Reading a minibinder's interface with a bacterial acyl-CoA thioesterase

The surface in question belongs to a bacterial acyl-CoA thioesterase. It takes in the enzyme's first few residues, a helix bearing both glutamates and hydrophobic side chains, and part of the C-terminal tail. A 93-residue minibinder covers it with a three-stranded sheet.

Target sequence: MTQQQWETLTPLRFRDFDYLGHMTATSYLALLEEARVDWLGQATGGELPEYVVATQQLEFHREILPADGPIRITIAARLLSPRRVCVSERIFGSRGHLHATSRAELVAWDRARRRARAFTEAEQLLFEVSDAAEAASEGQATTHGTAGGS

Starting binder: SEELKELYEKFAKKVKKYLEERFSDFIKEPGRRLTFKSKFRKTGKGKGLAGLKFALEDLKTGTARSYQFVIPFDENDTEDELLERFVEQFEKA

This is the structural model for those sequences.
Amino acid sequence: MTQQQWETLTPLRFRDFDYLGHMTATSYLALLEEARVDWLGQATGGELPEYVVATQQLEFHREILPADGPIRITIAARLLSPRRVCVSERIFGSRGHLHATSRAELVAWDRARRRARAFTEAEQLLFEVSDAAEAASEGQATTHGTAGGS
Amino acid sequence: SEELKELYEKFAKKVKKYLEERFSDFIKEPGRRLTFKSKFRKTGKGKGLAGLKFALEDLKTGTARSYQFVIPFDENDTEDELLERFVEQFEKA
């Protein structure tokens, strides 16, 4: 156990597959977007997040079949600038195999003005607690947080 | 400012204690543990954010269930009110 990332279990649905039983690229993207929305909602108390995807690179390592559900999606994040975050996503099957990876750059979005905005303090803190590099650098899990307390 | 940080610290301690009790059956099994970390960020006069990260780990299988939350608060909140706010968000997840 060397890294702790946000994760969720996602059931696979009949519509995620084409008639040949293959998961389509659009299904991968949709499942990843659903996970991002859930993850980002933790910074807003469950309200819908406002962002756009500027870039996304998806790598397919192993075919996903219906029997591989529920899948496990993990998310790690690193803030790139006040308005841009890099998210690293992985999809694992129910047997623990890595099926797909994704790297996306998200831009905070002002829906009313239809332009980029800075991420809020709450969003930035979510990225900090979701940073894979910070989790990896701390390496060792403890039962006590960094708050210290006295 | 020091009062706000003290409130955060009391809140973080209460969350850790809640999680240890809530997951006591899991933690008592050999090779299973709870990890907890938190961060504080001041966002204005008398206002702050608590970033919480915890995981339930099974060291035999090398698996973990990990959670991250951001809880806003201000100097007028109590640590018990903040705990209730965290519990509501966690139980929804």

Nothing here is measured in an experiment: structures and binding effects alike are computational predictions. Each variant carries replacements in the binder and is compared with the current lead, initially the starting design.

1. Problem: What happens with Ala55Met in the second strand and Leu59Met in the loop after it? Solution: Predicted affinity is lower. In the current lead, Ala55 rests against the target's Gln4, while Leu59 only grazes the target's Met1. Methionine may be too long for the space at 55, but the variant has no reliable pose, and neither replacement can be blamed alone.

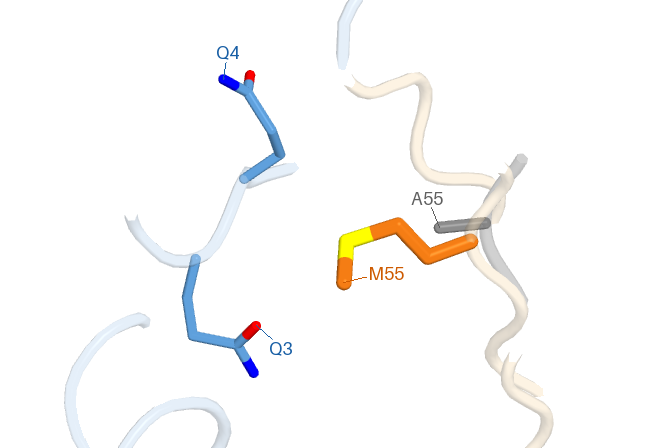
Ala55Met near the target's Gln3 and Gln4, with the old side chain gray, the new one orange and target residues blue. Each close-up shows one of several predicted models, with close polar atoms joined by dashes; the text goes by what most predictions agree on, which may be fewer bonds.

2. Problem: How do Phe36Gln and Ser38Glu, both in the first strand, affect the design? Solution: The pair is predicted to weaken binding. Neither original residue holds a steady contact with the target, and the variant cannot be placed with confidence, so contacts offer no explanation. Losing an aromatic ring or adding a charge might disturb the binder's own fold.

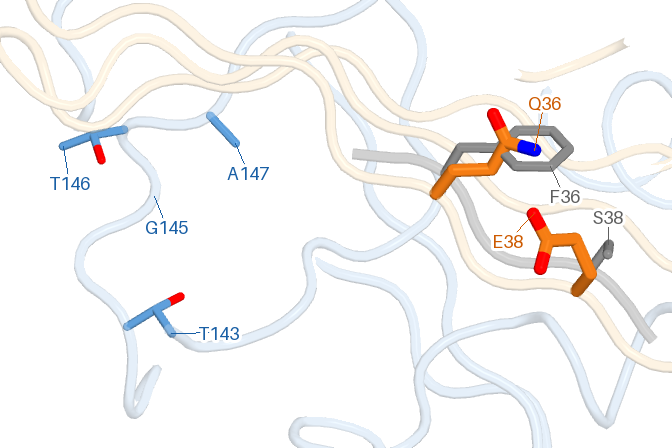
Phe36Gln and Ser38Glu, with the target's Thr143, Gly145, Thr146 and Ala147.

3. Problem: What about Ser38Thr alone? Solution: Predicted affinity is about the same, and the current lead stays. Neither small hydroxyl side chain engages the target steadily. Elsewhere, the binder's Arg41 and Ser66 gain hydrogen bonds to the target's backbone, while Lys53 loses one and Thr35 leaves the target's Thr142, with no evident net benefit.

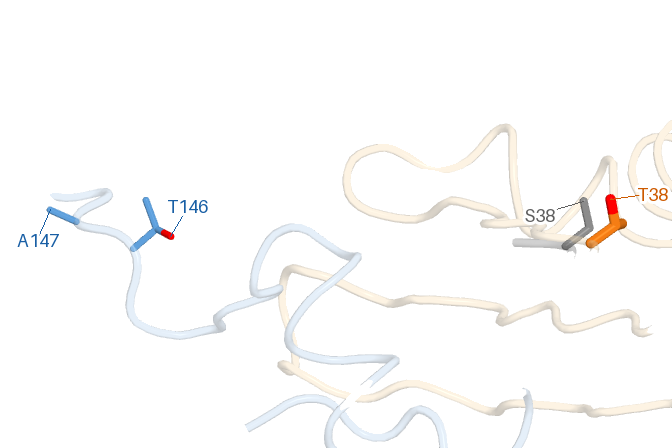
Ser38Thr, with the target's Thr146 and Ala147.

4. Problem: What does Arg65Ile do in the third strand? Solution: This variant underperforms in silico. Arg65 only brushes the target's Glu7, yet with isoleucine the binding arrangement becomes uncertain. A positive charge near that glutamate may matter more than so light a contact suggests.

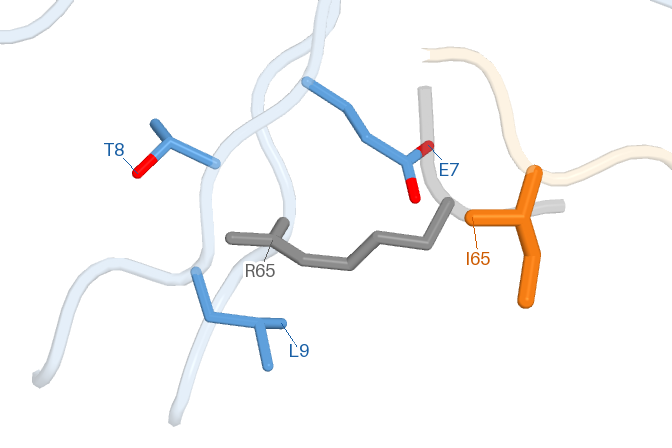
Arg65Ile, with the target's Glu7, Thr8 and Leu9.

5. Problem: How does Arg41Tyr, in the first strand, compare? Solution: It is predicted to bind worse. Arg41 lies against the target's Glu121 and forms salt bridges with both it and Glu128. The variant yields no trustworthy pose, but tyrosine has no charge to offer these acids, so the lost pairing is a likely cause.

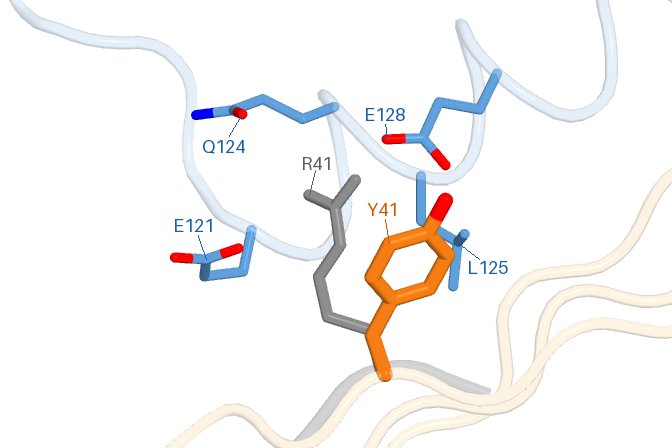
Arg41Tyr laid onto the earlier design's pose, with the target's Glu121, Gln124, Leu125 and Glu128.

6. Problem: What follows from Ala64Met and Gln68Leu in the third strand? Solution: Predicted affinity is lower. In the current lead, Ala64 touches the target's Met1, and Gln68 sits against its Trp6 and Val129. Such greasy neighbors might seem to invite leucine, but no dependable complex emerges. Either added bulk at 64 or lost polarity at 68 could be responsible.

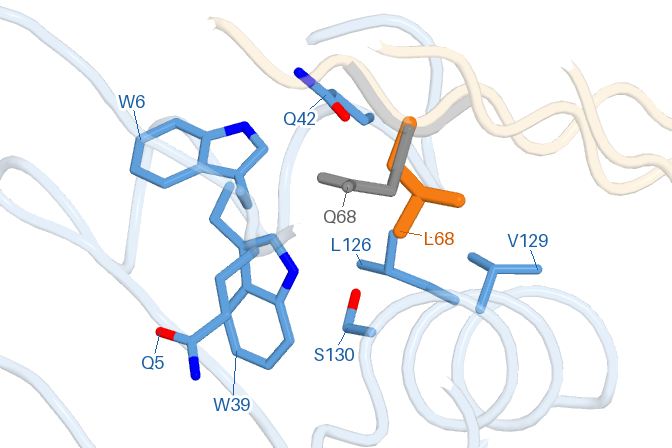
Gln68Leu laid onto the earlier design's pose, with target residues including Gln5, Trp6, Val129 and Ser130.

7. Problem: Where does pairing Lys39Asn in the first strand with Ala55Pro in the second leave the design? Solution: The variant is predicted to bind worse. Lys39 lies along the target's Leu125 and forms salt bridges with Glu128 and Glu134, whereas asparagine is short and neutral. Proline, replacing the alanine beside the target's Gln4, lacks the backbone NH that strands use to pair. Either could explain why the pose becomes doubtful.

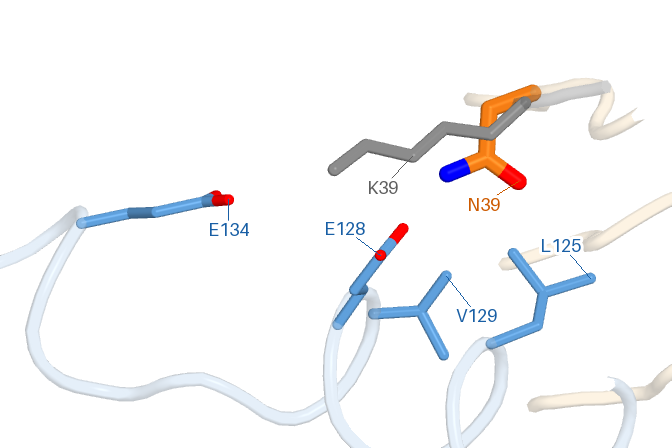
Lys39Asn, with the target's Leu125, Glu128, Val129 and Glu134.

8. Problem: What is the effect of Ala64Asn with Gln68Arg? Solution: Together they are predicted to weaken binding, and the model settles on no convincing pose. Arginine would bring a long, charged side chain to where Gln68 meets the target's Trp6 and Val129, which may be a poor fit. Asparagine also displaces the alanine beside the target's Met1, so the cause remains open.

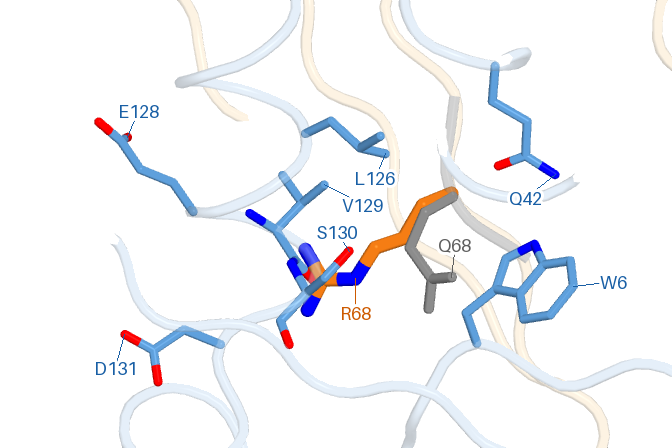
Gln68Arg laid onto the earlier design's pose, with target residues including Trp6, Glu128, Val129 and Ser130.

9. Problem: How does the binder fare with Lys39Ile in the first strand and Ser66Ala in the third? Solution: It underperforms in silico. Isoleucine could in principle cover the target's Leu125, but cannot reproduce lysine's salt bridges to Glu128 and Glu134. Alanine removes the hydroxyl from Ser66, which lies against the target's Gln5. With the placement uncertain and the replacements combined, lost charge is only a plausible explanation.

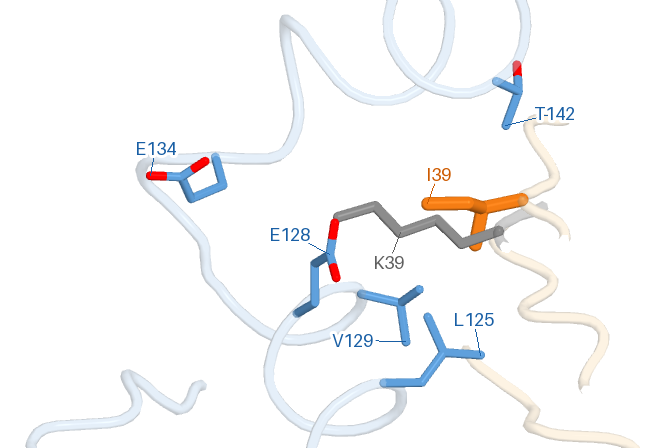
Lys39Ile, with target residues including Leu125, Glu128 and Glu134.

10. Problem: What does Gln68His do on its own? Solution: Predicted affinity is much higher, and this variant becomes the current lead. Histidine keeps glutamine's contacts with the target's Trp6 and Val129 and extends them to Gln5 and Ser130. It also hydrogen-bonds to Ser130 and to the backbone of Gln4 and Trp6. A compact ring with polar nitrogens seems to suit a site that mixes hydrophobic surface with hydrogen-bonding groups. Elsewhere, the binder's Arg41 and Leu49 settle onto the target's Leu125, and Arg65 onto its Glu7.

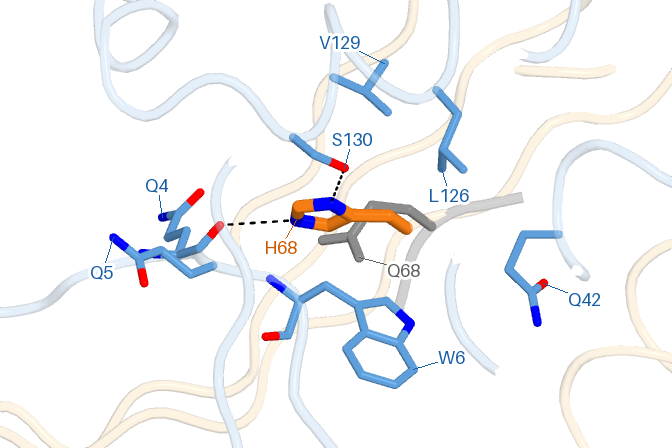
Gln68His, with target residues including Gln4, Gln5, Trp6, Val129 and Ser130.

11. Problem: With His68 in place, what comes of Ala64Ser and Phe69Leu in the third strand? Solution: The variant is predicted to bind far better, and both replacements pass into the current lead. Local contacts do not explain this. Ala64 by now only skims the target's Gln3 and Glu7, serine skims just Glu7, and Leu69 touches the target's Gln42 more lightly than phenylalanine does. However, the pose shifts: the binder's Glu20 meets and hydrogen-bonds to the target's Thr142, and the binder's Leu34 pairs with that threonine backbone to backbone. The gain may come from this reseating, though neither replacement can be credited separately.

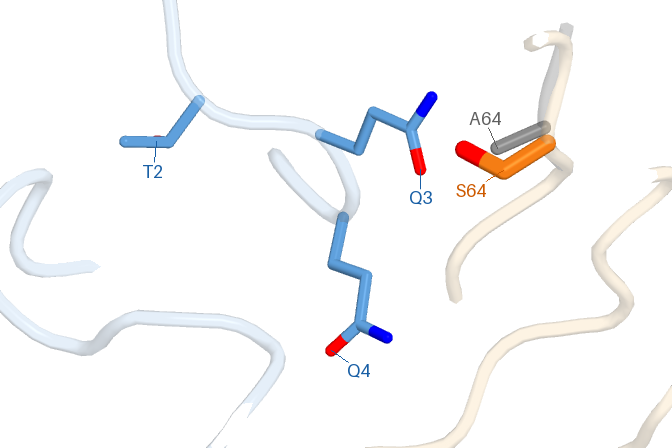
Ala64Ser, with the target's Thr2, Gln3 and Gln4.

12. Problem: How do Thr35Met and Lys37Tyr play out in the first strand? Solution: Predicted affinity is lower. Thr35 hydrogen-bonds to the target's Gln4 and touches Ala141, whereas methionine simply rests on the target's Met1. Lys37 bonds to the backbone of the target's Ala135 and lies along Glu138 and Gly139; tyrosine keeps Glu138 but bonds to Glu134 instead. The binder's Leu69 moves onto the target's Gln42, while Glu20 and Ile27 lose contacts with the tail at Thr142 and Thr143. Losing the hydroxyl at 35, the charge at 37, or both may account for the decline.

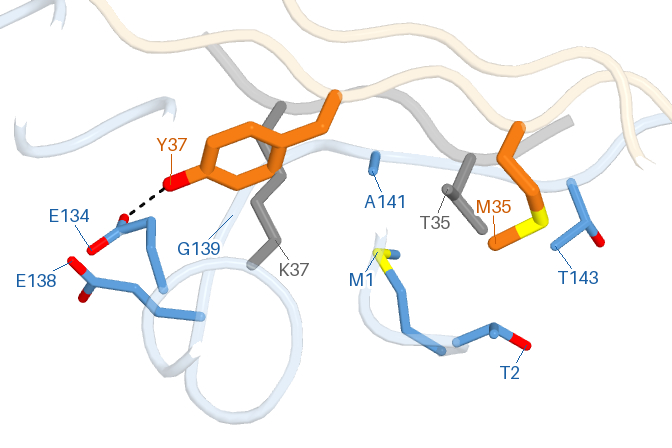
Lys37Tyr and Thr35Met, with target residues including Met1, Glu134, Glu138, Gly139 and Ala141.

13. Problem: What happens with Ser66His in the third strand? Solution: The variant is predicted to bind far worse. In the current lead, Ser66 nestles against the target's Gln4 and hydrogen-bonds to its backbone. Histidine gives no credible pose, perhaps because a ring cannot make the close approach that a small hydroxyl can.

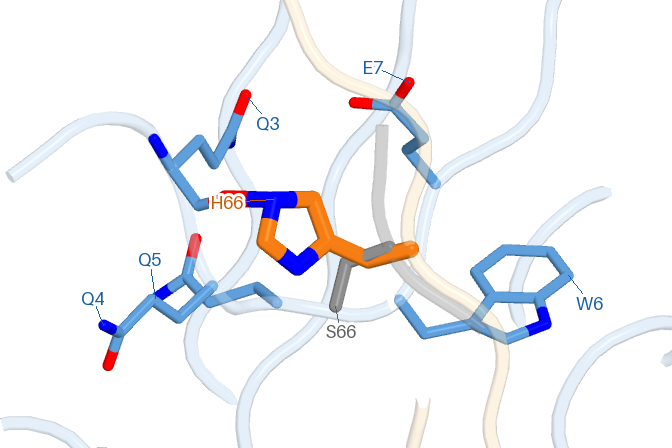
Ser66His, with the target's Gln3 through Glu7.

14. Problem: What is the result of Ser38Ala in the first strand? Solution: Predicted affinity is essentially unchanged, so the serine stays. Neither residue has a lasting target contact. The binder's Lys37 picks up the target's Ala136, while Glu20 and Leu34 lose their links to the target's Thr142. Those links alone therefore seem unlikely to explain the gain in variant 11.

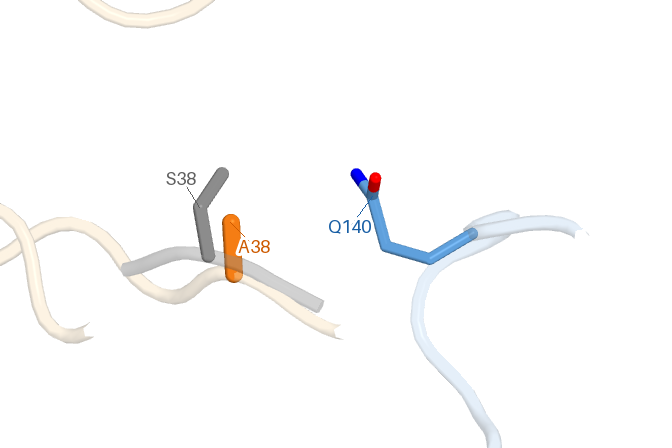
Ser38Ala, with the target's Gln140.

15. Problem: How does Lys37Arg compare with the current lead? Solution: It performs about equally in silico and is not carried forward. Arginine trades lysine's contacts with the target's Ala135, Glu138 and Gly139 for hydrogen bonds to Gln4 and the backbone of Glu134. The binder's Glu57 meanwhile loses its bond to Gln4. Either long, positive side chain appears able to find partners here.

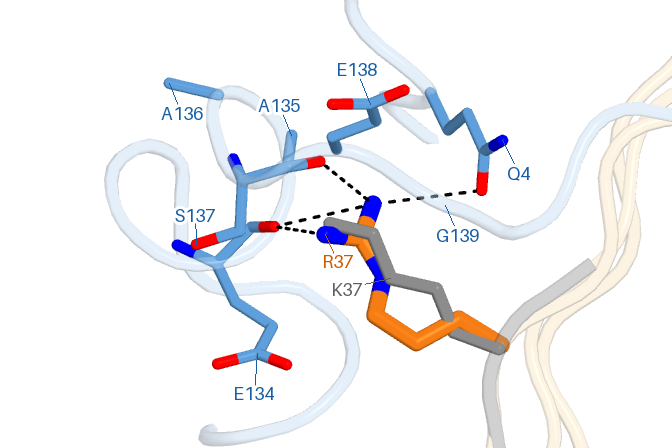
Lys37Arg, with the target's Gln4 and Glu134 through Gly139.

16. Problem: What do Glu9Asp in the first helix and Gly62Asn in the third strand contribute? Solution: The variant is predicted to bind about as well, and the current lead stands. Neither position engages the target steadily, before or after. The binder's Lys37 slips off the target's Glu138 at no apparent cost.

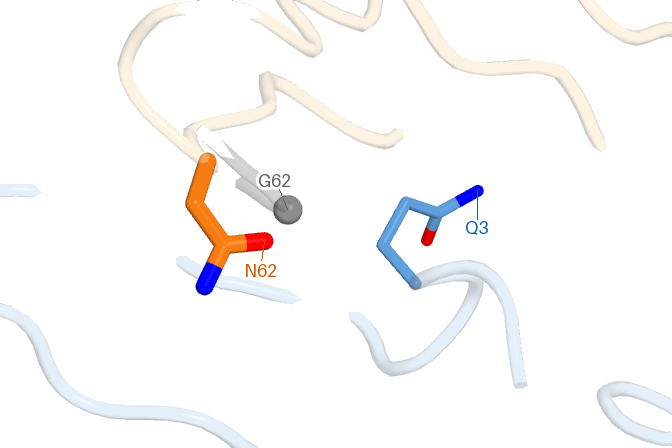
Gly62Asn, with the target's Gln3.

17. Problem: What about Lys5Arg in the first helix? Solution: Predicted affinity holds about level, and the replacement is not kept. It preserves the charge at a position with no steady target contact. The binder's Ile27 loses touch with the target's Thr143, apparently without consequence.

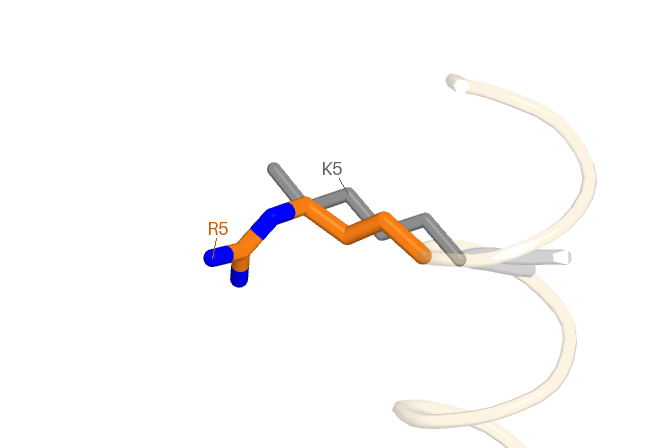
Lys5Arg, with no target residue close enough to be drawn.

The best design overall is variant 11, which carries Ala64Ser, Gln68His and Phe69Leu. It is predicted to bind far better than the starting design, and its interface is modelled with confidence.

Final binder: SEELKELYEKFAKKVKKYLEERFSDFIKEPGRRLTFKSKFRKTGKGKGLAGLKFALEDLKTGTSRSYHLVIPFDENDTEDELLERFVEQFEKA

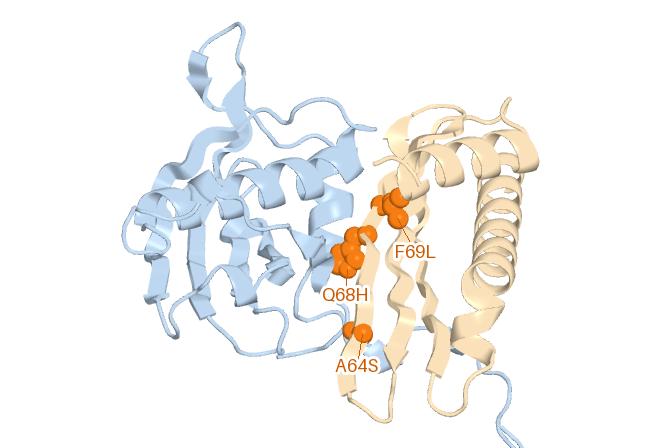
The whole final complex, with the target pale blue, the binder pale orange and the side chains that differ from the start as orange spheres.

What does this target want from a binder? The predictions most clearly favor histidine at binder position 68, where it can both pack against the target's Trp6 and Val129 and hydrogen-bond to Ser130 and the N-terminal backbone. Beside the target's Gln4, they favor a small serine at 66, and the final model also places the binder's Thr35, Ala55 and Glu57 there. Ser64 and Leu69 are favored as a pair.

Along the target's helix, the predictions favor long, positive side chains, Lys39 and Arg41, facing Glu121, Glu128 and nearby Glu134. The binder's Leu49 and Val70, never varied, cover the hydrophobic patch around the target's Ala122 and Leu125. Arginine is preferred to isoleucine at 65, near the target's Glu7, and either lysine or arginine serves at 37. The binder's Leu34 and Phe36 pair with the backbone of the target's tail, although individual tail contacts come and go with little predicted effect.

The clearest things to avoid are a bulky ring at 66, tyrosine at 41 and isoleucine at 65. Neutral residues at 39, methionine or proline at 55, leucine or arginine at 68, and Met35 with Tyr37 are also suspect, though each is seen only in combination. The modest replacements tried at 5, 9 and 62, and threonine or alanine at 38, make little predicted difference.